# Nanobody variants against a bS18 alanine N-acetyltransferase

The target is a [ribosomal protein bS18]-alanine N-acetyltransferase from Deferribacterales, possibly a single domain of the full protein. The site spans several strands, neighbouring loops and a helical stretch, and mixes aromatic, aliphatic and charged side chains. The binder is a 116-residue nanobody, numbered sequentially along its chain rather than by an antibody scheme.

Target sequence: MIKPAVYDDLKKIYAIEMEVYDTPWSYESFVKEFYNPCSQIYVYEYNKSIIGFVVIWDLGNEVEIANIAVSKSYQGQGVGGKLLEFVLDSKGDAVFYLEVEEGNKAARRLYTKFGFIEYGKRLNYYGLGKHAILMKLKKG

Starting nanobody: EVQLVESGGGQVETGGSLRLSCQASGSIDSLNFLAWFRQRPGKEREFVATIRVFSGTITYGSSVKGRFTISRDNAKSTVYLQMNSLKPEDTAVYYCYAQYYSDGSWGQGTQVTVSS

The two are predicted to dock like this:
């Protein structure tokens, strides 16, 4: 089940982030996002445990998927797709934007499956030698 | 972390114009986006306009589309909001916002008051 995050979820969210990414967001970044007026955080809860999350920035007719991750124990089971589907369905007509590390083939395949197209590349976005592929999806 | 300072707010009559500026402490060339938000009396902060830095794509809130224009000058590290045909309901504190990766920054805000 996907639901809005509460403050006490942030430590579990951060643990997933640290598990999944080589260049993780800091815990302080998640606290800032929790209180940011243009930000929304959702969690995927399964068996009373948080197993995935998504952070979005809602900018009117634009929605940025700022961060998305699934605990390694639950990867490959469609959790990321359900989080993405939830975001796409909940915002109606909008242009959705995201950045994804160039080497993250699984995530890029997932986004392409949902209709995201590449529109650019930002060098060293995630650190030296770690480039971002920019993708967007116009829904509606 | 980018620091943002808004200026150009003030009092103007209905139908008038104002231009807001937002000075960034560093380069704005590599940000994800720059935006203006506003907070009207007794309301929550709401989206006004955005520029996506890489593509140059601009989006406006429905209540300001056609009247407000967002722009930027990368050489001056400055973002602008040209506000024309102002209405009393545009009275608000206007905030500049910049996002880079996991780091978001808000300016302190500048007051715009539109009298009838």
């Amino acid at each position: 089940m996907i639901k809005p995050a509460v403050y006490d979820d942030l430590k579990k969210i951060y643990a997933i982030e640290m598990e999944v990414y080589d260049t993780p967001w800091s815990y302080e970044s998640f606290v800032k996002e929790f209180y940011n007026p243009c930000s929304q955080i959702y969690v995927y809860e399964y068996n009373k445990s948080i197993i995935g999350f998504v952070v979005i920035w809602d900018l009117g007719n634009e929605v940025e998927i700022a961060n998305i991750a699934v605990s390694k124990s639950y990867q490959g089971q469609g959790v990321g797709g359900k989080l993405l589907e939830f975001v796409l369905d909940s915002k109606g007509d909008a242009v959705f934007y995201l950045e994804v590390e160039e080497g993250n083939k699984a995530a890029r395949r997932l986004y392409t499956k949902f209709g995201f197209i590449e529109y650019g590349k930002r060098l060293n976005y995630y650190g030296l030698g770690k480039h971002a592929i920019l993708m967007k999806l116009k829904k509606g | 972390e980018v620091q943002l300072v808004e200026s150009g707010g003030g009092q103007v009559e209905t139908g008038g114009s104002l231009r807001l500026s937002c000075q960034a402490s560093g380069s704005i060339d590599s940000l994800n986006f720059l935006a203006w938000f506003r907070q009207r009396p007794g309301k929550e902060r709401e989206f006004v306009a955005t520029i996506r830095v890489f593509s140059g794509t601009i989006t406006y809130g429905s209540s300001v589309k056609g009247r407000f224009t967002i722009s930027r000058d990368n050489a001056k590290s400055t973002v602008y909001l040209q506000m024309n045909s102002l209405k009393p309901e545009d009275t608000a504190v206007y905030y500049c916002y910049a996002q880079y990766y996991s780091d978001g920054s808000w300016g302190q805000g500048t007051q715009v008051t539109v009298s009838s």

All structures and binding outcomes here are predictions, with no affinity measurements behind them. Each variant is built on the incumbent, the best design so far, and compared with it.

In the starting model, CDR1 meets target Trp57, Leu59, Glu99, Arg122 and Tyr125. CDR2 lies against target Glu62, Glu64, Tyr97 and the segment from Tyr119 to Arg122. CDR3 reaches target Trp25, Asn36, Trp57, Tyr125 and Tyr126, while framework residues cover Pro37, Cys38 and Leu59.

## 1. Arg52 to Lys

Replacing CDR2 Arg52 with Lys lowers predicted affinity. The arginine forms salt bridges with target Glu62 and Glu64 and rests against Glu62 and Tyr97. Lysine keeps the packing and the Glu64 bridge but loses the bridge to Glu62, and binder Asn32 loses its hydrogen bond to target Glu99. A compact amine probably cannot span neighbouring carboxylates as well as arginine's broad guanidinium group.

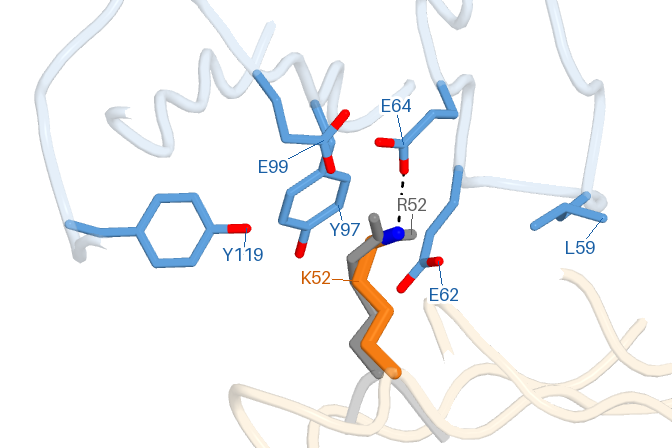
Arg52 to Lys near target Glu62, Glu64 and Tyr97, with the old side chain gray, the new one orange and target residues blue. Dashes in these pictures mark polar contacts in a single prediction; a bond that most other predictions lack is treated as absent in the text.

## 2. Thr59 to Ile

With CDR2 Thr59 changed to Ile, predicted affinity falls sharply. Threonine sits against target Glu62 and hydrogen-bonds to it. The isoleucine variant yields no reliable binding arrangement, so its contacts cannot be read. Both residues are beta-branched, but isoleucine is larger and lacks the hydroxyl, which plausibly makes it a poor neighbour for a carboxylate.

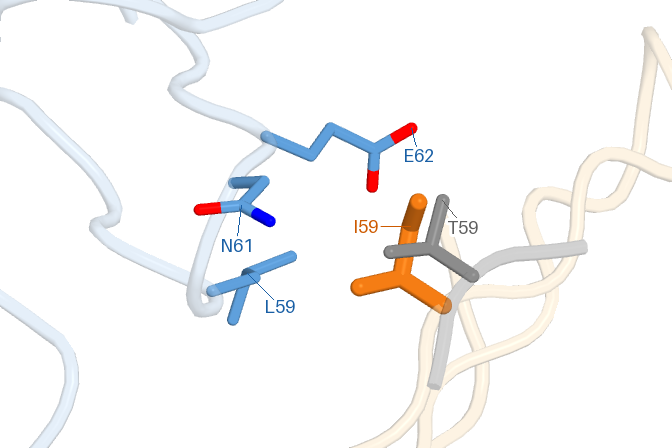
Thr59 to Ile, shown with target Leu59, Asn61 and Glu62.

## 3. Arg52 to Met

Arg52 to Met has a negative predicted effect. Methionine preserves the packing against target Glu62 and Tyr97 but can form neither salt bridge. A new contact between binder Asn32 and target Trp57 does not make up the difference. Together with the lysine result, this suggests that neither a long chain nor a positive charge alone substitutes for arginine.

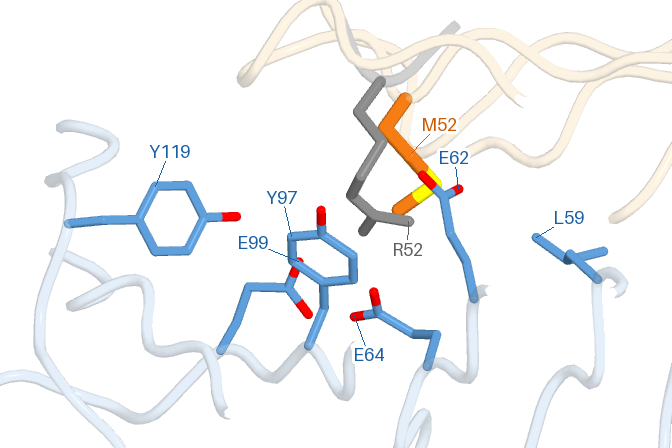
Arg52 to Met, shown with target Glu62, Glu64 and Tyr97.

## 4. Thr50 to Phe

Predicted affinity is lower when CDR2 Thr50 becomes Phe. Threonine only grazes target Glu62, whereas the ring lies against both Leu59 and Glu62. The added contact does not explain the decline, though a bulky nonpolar group may crowd the glutamate or shield it from water.

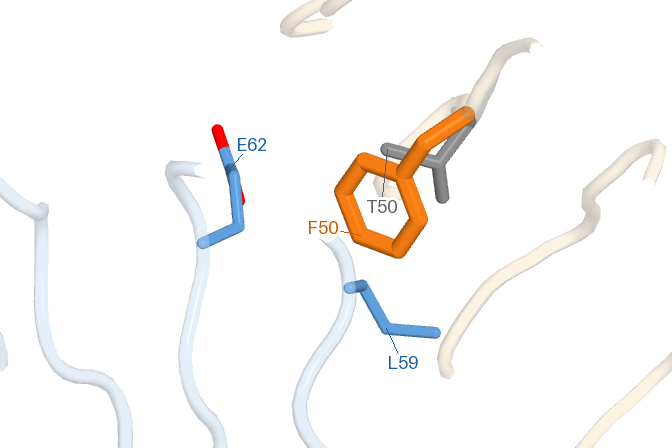
Thr50 to Phe beside target Leu59 and Glu62.

## 5. Phe54 to Tyr

Changing CDR2 Phe54 to Tyr raises predicted affinity. Both rings nestle against target Tyr119, Gly120, Arg122 and Leu134, and tyrosine adds a hydrogen bond to the backbone of Lys121. The gain probably comes from giving a polar partner to that backbone while preserving the ring's fit. This variant becomes the incumbent.

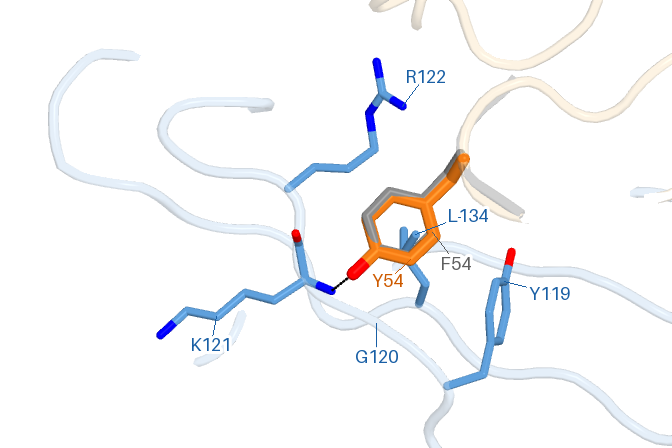
Phe54 to Tyr among target Tyr119, Gly120, Lys121, Arg122 and Leu134.

## 6. Thr57 to Arg

The predicted effect of replacing CDR2 Thr57 with Arg is strongly negative. Threonine makes only glancing contact with target Glu62 and Tyr97, while arginine forms a salt bridge with Glu62. That bridge alone would not suggest a loss. One possibility is that Glu62, already engaged by binder Arg52 and Thr59, has little room for another large cation.

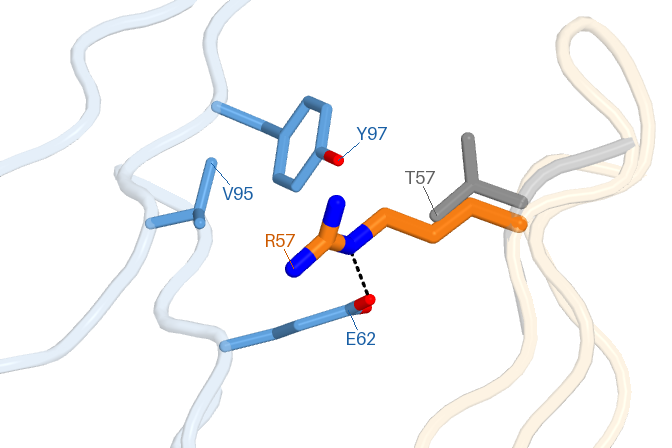
Thr57 to Arg near target Glu62, Val95 and Tyr97.

## 7. Tyr54 to Met

Tyr54 to Met gives a much lower predicted affinity. Methionine still touches target Arg122 and Leu134, but loses Tyr119, Gly120 and the hydrogen bond to the Lys121 backbone. In the framework, binder Phe37 loses contact with target Leu59, and binder Trp106 loses a hydrogen bond to target Asn36. A flexible chain seems unable to cover this surface as a flat ring does, and the distant losses hint that the whole nanobody sits differently.

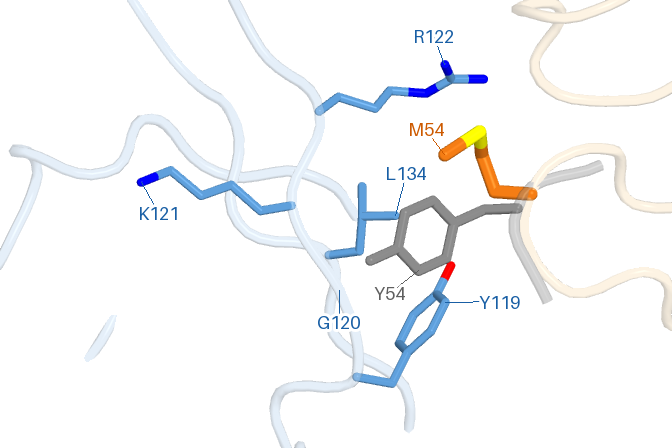
Tyr54 to Met, shown with target Tyr119, Gly120, Lys121, Arg122 and Leu134.

## 8. Tyr101 to Thr

When CDR3 Tyr101 is replaced by Thr, predicted affinity falls. Tyrosine lies against target Trp25, Tyr125 and Tyr126, hydrogen-bonds to the Thr23 backbone, and bonds to Tyr125 through its own backbone. Threonine retains only the packing with Tyr125, and is probably too short to reach further into this aromatic cluster. New hydrogen bonds, from the binder Asp29 backbone to target Arg122 and from binder Tyr100 to the target Tyr125 backbone, do not compensate.

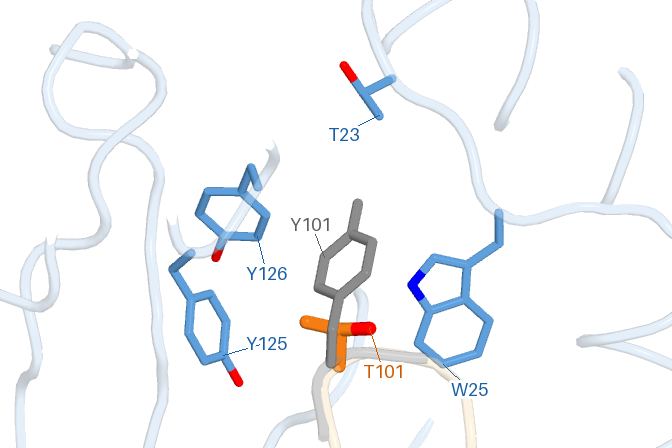
Tyr101 to Thr near target Thr23, Trp25, Tyr125 and Tyr126.

## 9. Gly104 to Tyr

Replacing CDR3 Gly104 with Tyr leaves predicted affinity about the same. The hydrogen bond from this position's backbone to target Lys32 persists, and tyrosine adds a bond to the Lys32 backbone and packing against Lys32, Glu33 and Asn36. Binder Asp103 also gains a salt bridge with target Lys32, and the binder Ser102 backbone bonds to target Ser29. Why these additions bring no benefit is unclear, although losing glycine's conformational freedom could offset them. The incumbent keeps Gly104.

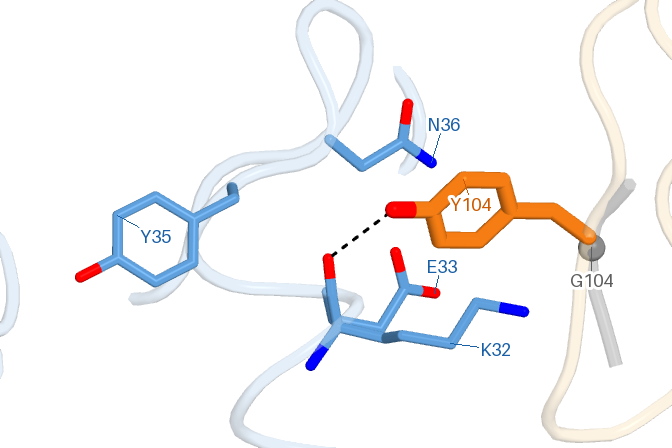
Gly104 to Tyr beside target Lys32, Glu33, Tyr35 and Asn36.

## 10. Tyr100 to Arg and Tyr101 to Trp

The paired CDR3 replacements Tyr100 to Arg and Tyr101 to Trp have a roughly neutral predicted effect. Tyr100 rests on target Tyr125, whereas Arg100 merely brushes Asn124 and Tyr125. Trp101 covers target Thr23, Trp25, Tyr125 and Tyr126 but lacks the hydrogen bonds of Tyr101. The backbones of binder Asp29 and Ser102 gain bonds to target Arg122 and Ser29, respectively. Gains and losses may cancel, but the separate effects are unknown, and neither replacement is kept.

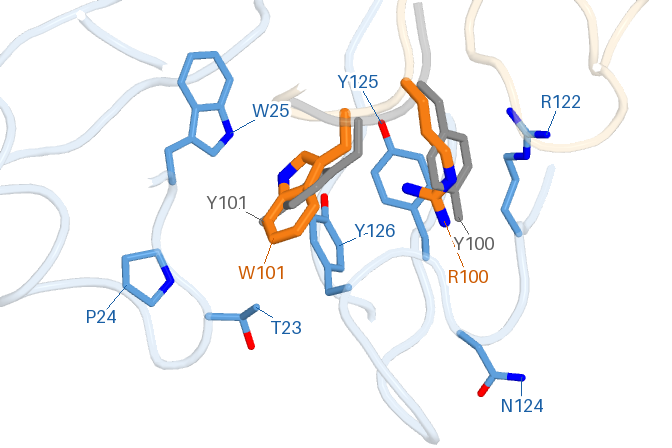
Tyr100 to Arg and Tyr101 to Trp, shown with target Thr23, Trp25, Asn124, Tyr125 and Tyr126.

## 11. Phe33 to Ser

Predicted affinity falls steeply with CDR1 Phe33 changed to Ser. Phenylalanine lies against target Trp57 and Leu59, while serine makes no lasting contact with the target. The small polar side chain probably leaves a gap over this hydrophobic patch. A new salt bridge between binder Arg52 and target Glu99 does not rescue the variant.

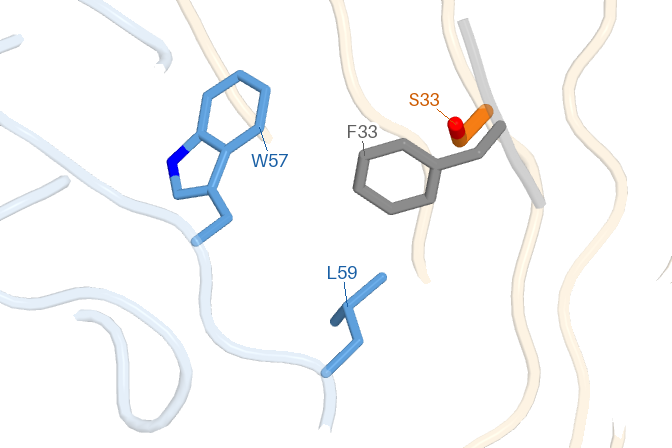
Phe33 to Ser beside target Trp57 and Leu59.

## 12. Tyr54 to Arg

Tyr54 to Arg has a large negative predicted effect. The modelled complex is too uncertain to show what, if anything, replaces the ring's packing and its bond to the target Lys121 backbone. As with methionine, losing the aromatic ring is a likely cause, and a positive charge near target Arg122 may add repulsion.

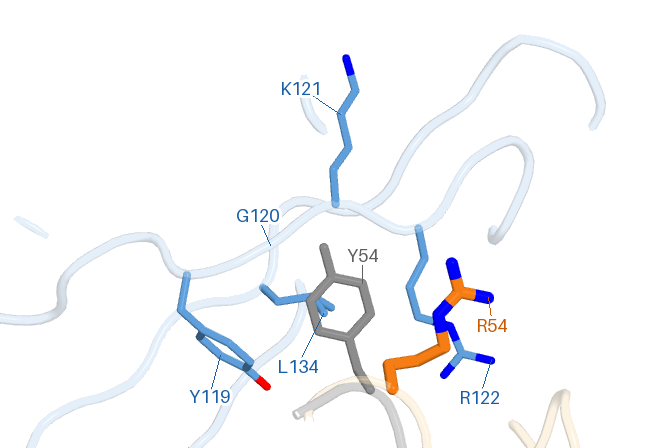
Tyr54 to Arg, shown with target Tyr119, Gly120, Lys121, Arg122 and Leu134.

## 13. Gln99 to Arg

With CDR3 Gln99 replaced by Arg, predicted affinity rises. Glutamine lies against target Trp57, and arginine keeps that contact while adding a salt bridge to Glu33. Unlike Glu62, this glutamate has no evident binder partner beforehand, which may explain why an added arginine helps here. The variant, carrying Tyr54 and Arg99, becomes the incumbent.

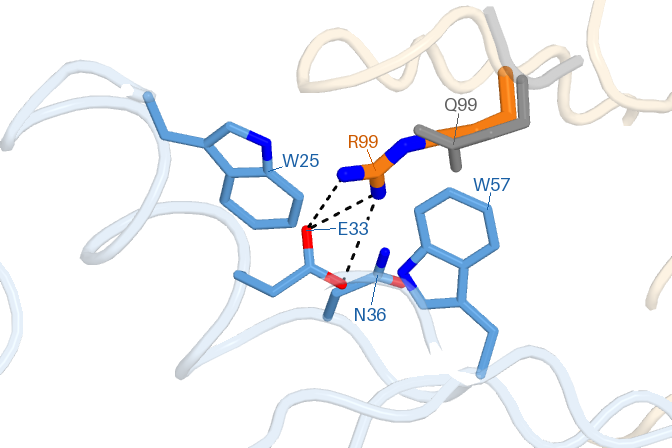
Gln99 to Arg near target Trp25, Glu33, Asn36 and Trp57.

## 14. Ser102 to Asp

Changing CDR3 Ser102 to Asp leaves predicted affinity essentially unchanged. Both residues touch target Trp25. Aspartate also sits against target Ser29, hydrogen-bonds to it through side chain and backbone, and bonds to the Ser26 backbone. These bonds may only repay the cost of taking water away from a carboxylate. Ser102 stays.

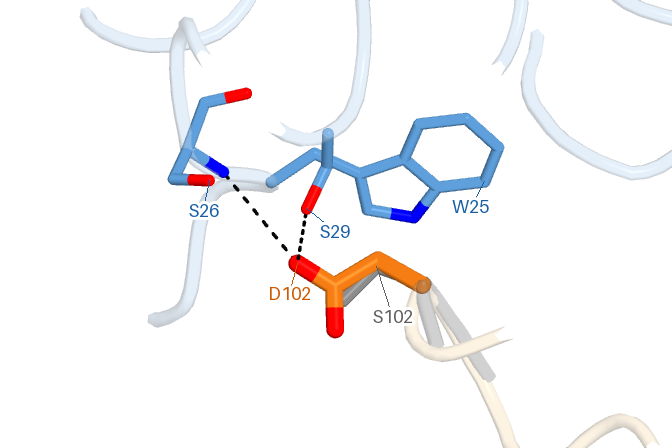
Ser102 to Asp beside target Trp25, Ser26 and Ser29.

## 15. Tyr54 to Phe and Tyr100 to Gly

Combining Tyr54 to Phe with Tyr100 to Gly lowers predicted affinity. Phe54 keeps the contacts with target Tyr119, Gly120 and Leu134 and touches Arg122, but loses the bond to the Lys121 backbone. Gly100 gives up target Tyr125 and only skims Trp57. Elsewhere, the binder Asp29 backbone gains a bond to target Arg122, and binder Phe47 loses contact with target Gly60. The decline agrees with the earlier preference for Tyr54, so it cannot establish what the Tyr100 ring contributes.

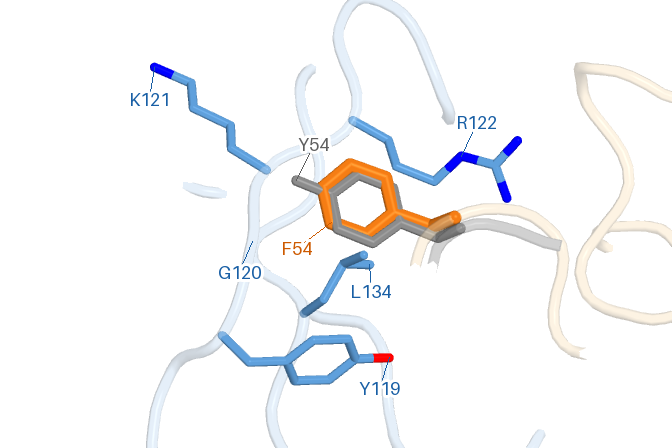
Tyr54 to Phe among target Tyr119, Gly120, Lys121, Arg122 and Leu134.

## 16. Ser55 to Lys

For CDR2 Ser55 to Lys, the predicted effect is negative. Either residue makes only marginal contact with target Tyr119, so direct contacts do not account for the result. Lysine may be unfavorable near the basic target residues Lys121 and Arg122, or it may disturb the loop that presents binder Tyr54.

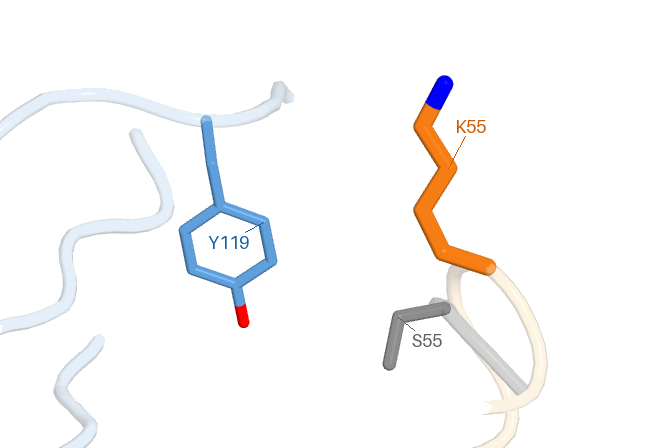
Ser55 to Lys next to target Tyr119.

## 17. Ser55 to Asp and Tyr101 to Arg

Predicted affinity is higher with Ser55 to Asp and Tyr101 to Arg together. Asp55, like serine, scarcely reaches target Tyr119. Arg101 keeps contact with target Tyr125 and Tyr126 and hydrogen-bonds to the Tyr125 backbone, but gives up Trp25 and the bond to Thr23. Binder Asn32 loses its bond to target Glu99 and its packing against Tyr125.

The contacts do not clearly explain the gain. Arginine may make favorable cation–π interactions with the tyrosines, and aspartate may suit a neighbourhood where lysine fares poorly. Neither replacement is tested alone, so the credit belongs to the pair, and both enter the incumbent.

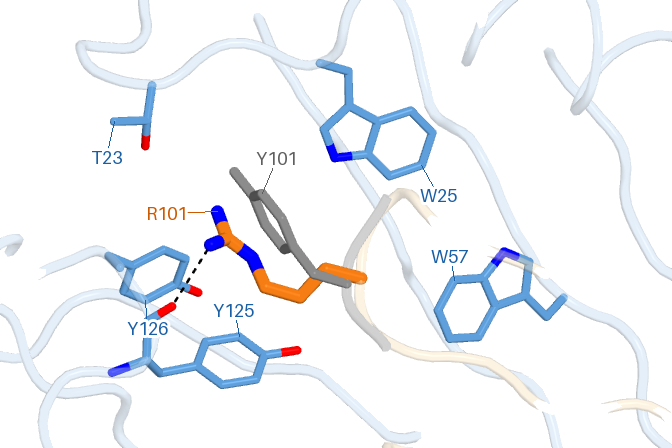
Tyr101 to Arg near target Thr23, Trp25, Trp57, Tyr125 and Tyr126.

## The final design

The best design overall carries Phe54 to Tyr, Ser55 to Asp, Gln99 to Arg and Tyr101 to Arg. Its predicted affinity is much higher than that of the starting nanobody, and its interface is modelled with confidence.

Final nanobody: EVQLVESGGGQVETGGSLRLSCQASGSIDSLNFLAWFRQRPGKEREFVATIRVYDGTITYGSSVKGRFTISRDNAKSTVYLQMNSLKPEDTAVYYCYARYRSDGSWGQGTQVTVSS

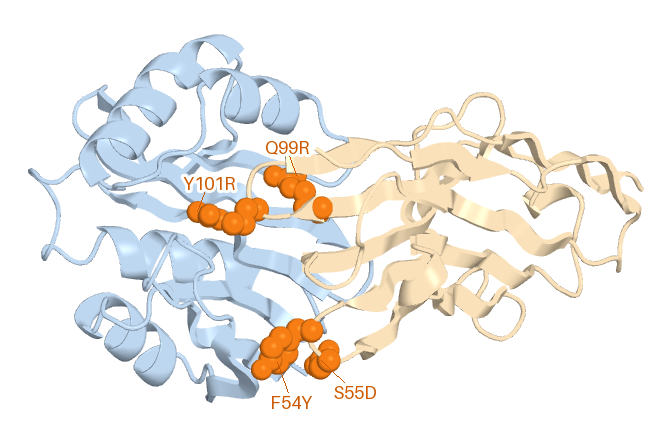
The whole final complex, with the target pale blue, the binder pale orange and side chains that differ from the start as orange spheres.

## What this target wants from a binder

The predictions favor aromatic rings at binder positions 33 and 54. Phe33 covers target Trp57 and Leu59, where serine fares far worse. Position 54 does best with tyrosine, which fits between target Tyr119, Gly120, Arg122 and Leu134 and bonds to the Lys121 backbone. Methionine and arginine there carry large predicted penalties.

At target Glu62 and Glu64, the favored arrangement is binder Arg52, with the hydroxyl of Thr59 also engaging Glu62. Bulkier replacements nearby, Phe50, Arg57 and Ile59, all lower predicted affinity, even where they add contacts.

In CDR3, the predictions favor Arg99, which reaches target Glu33 while resting on Trp57. Position 101 appears to need a side chain long enough to meet both target Tyr125 and Tyr126. Arginine there is supported only in combination with binder Asp55, and tryptophan is tolerated alongside Arg100. Thr101 and Lys55 are disfavored, while extra contacts from Asp102 or Tyr104 bring no predicted benefit. The framework contacts with target Pro37, Cys38 and Leu59 persist in the final model, but no variant replaces the residues that make them.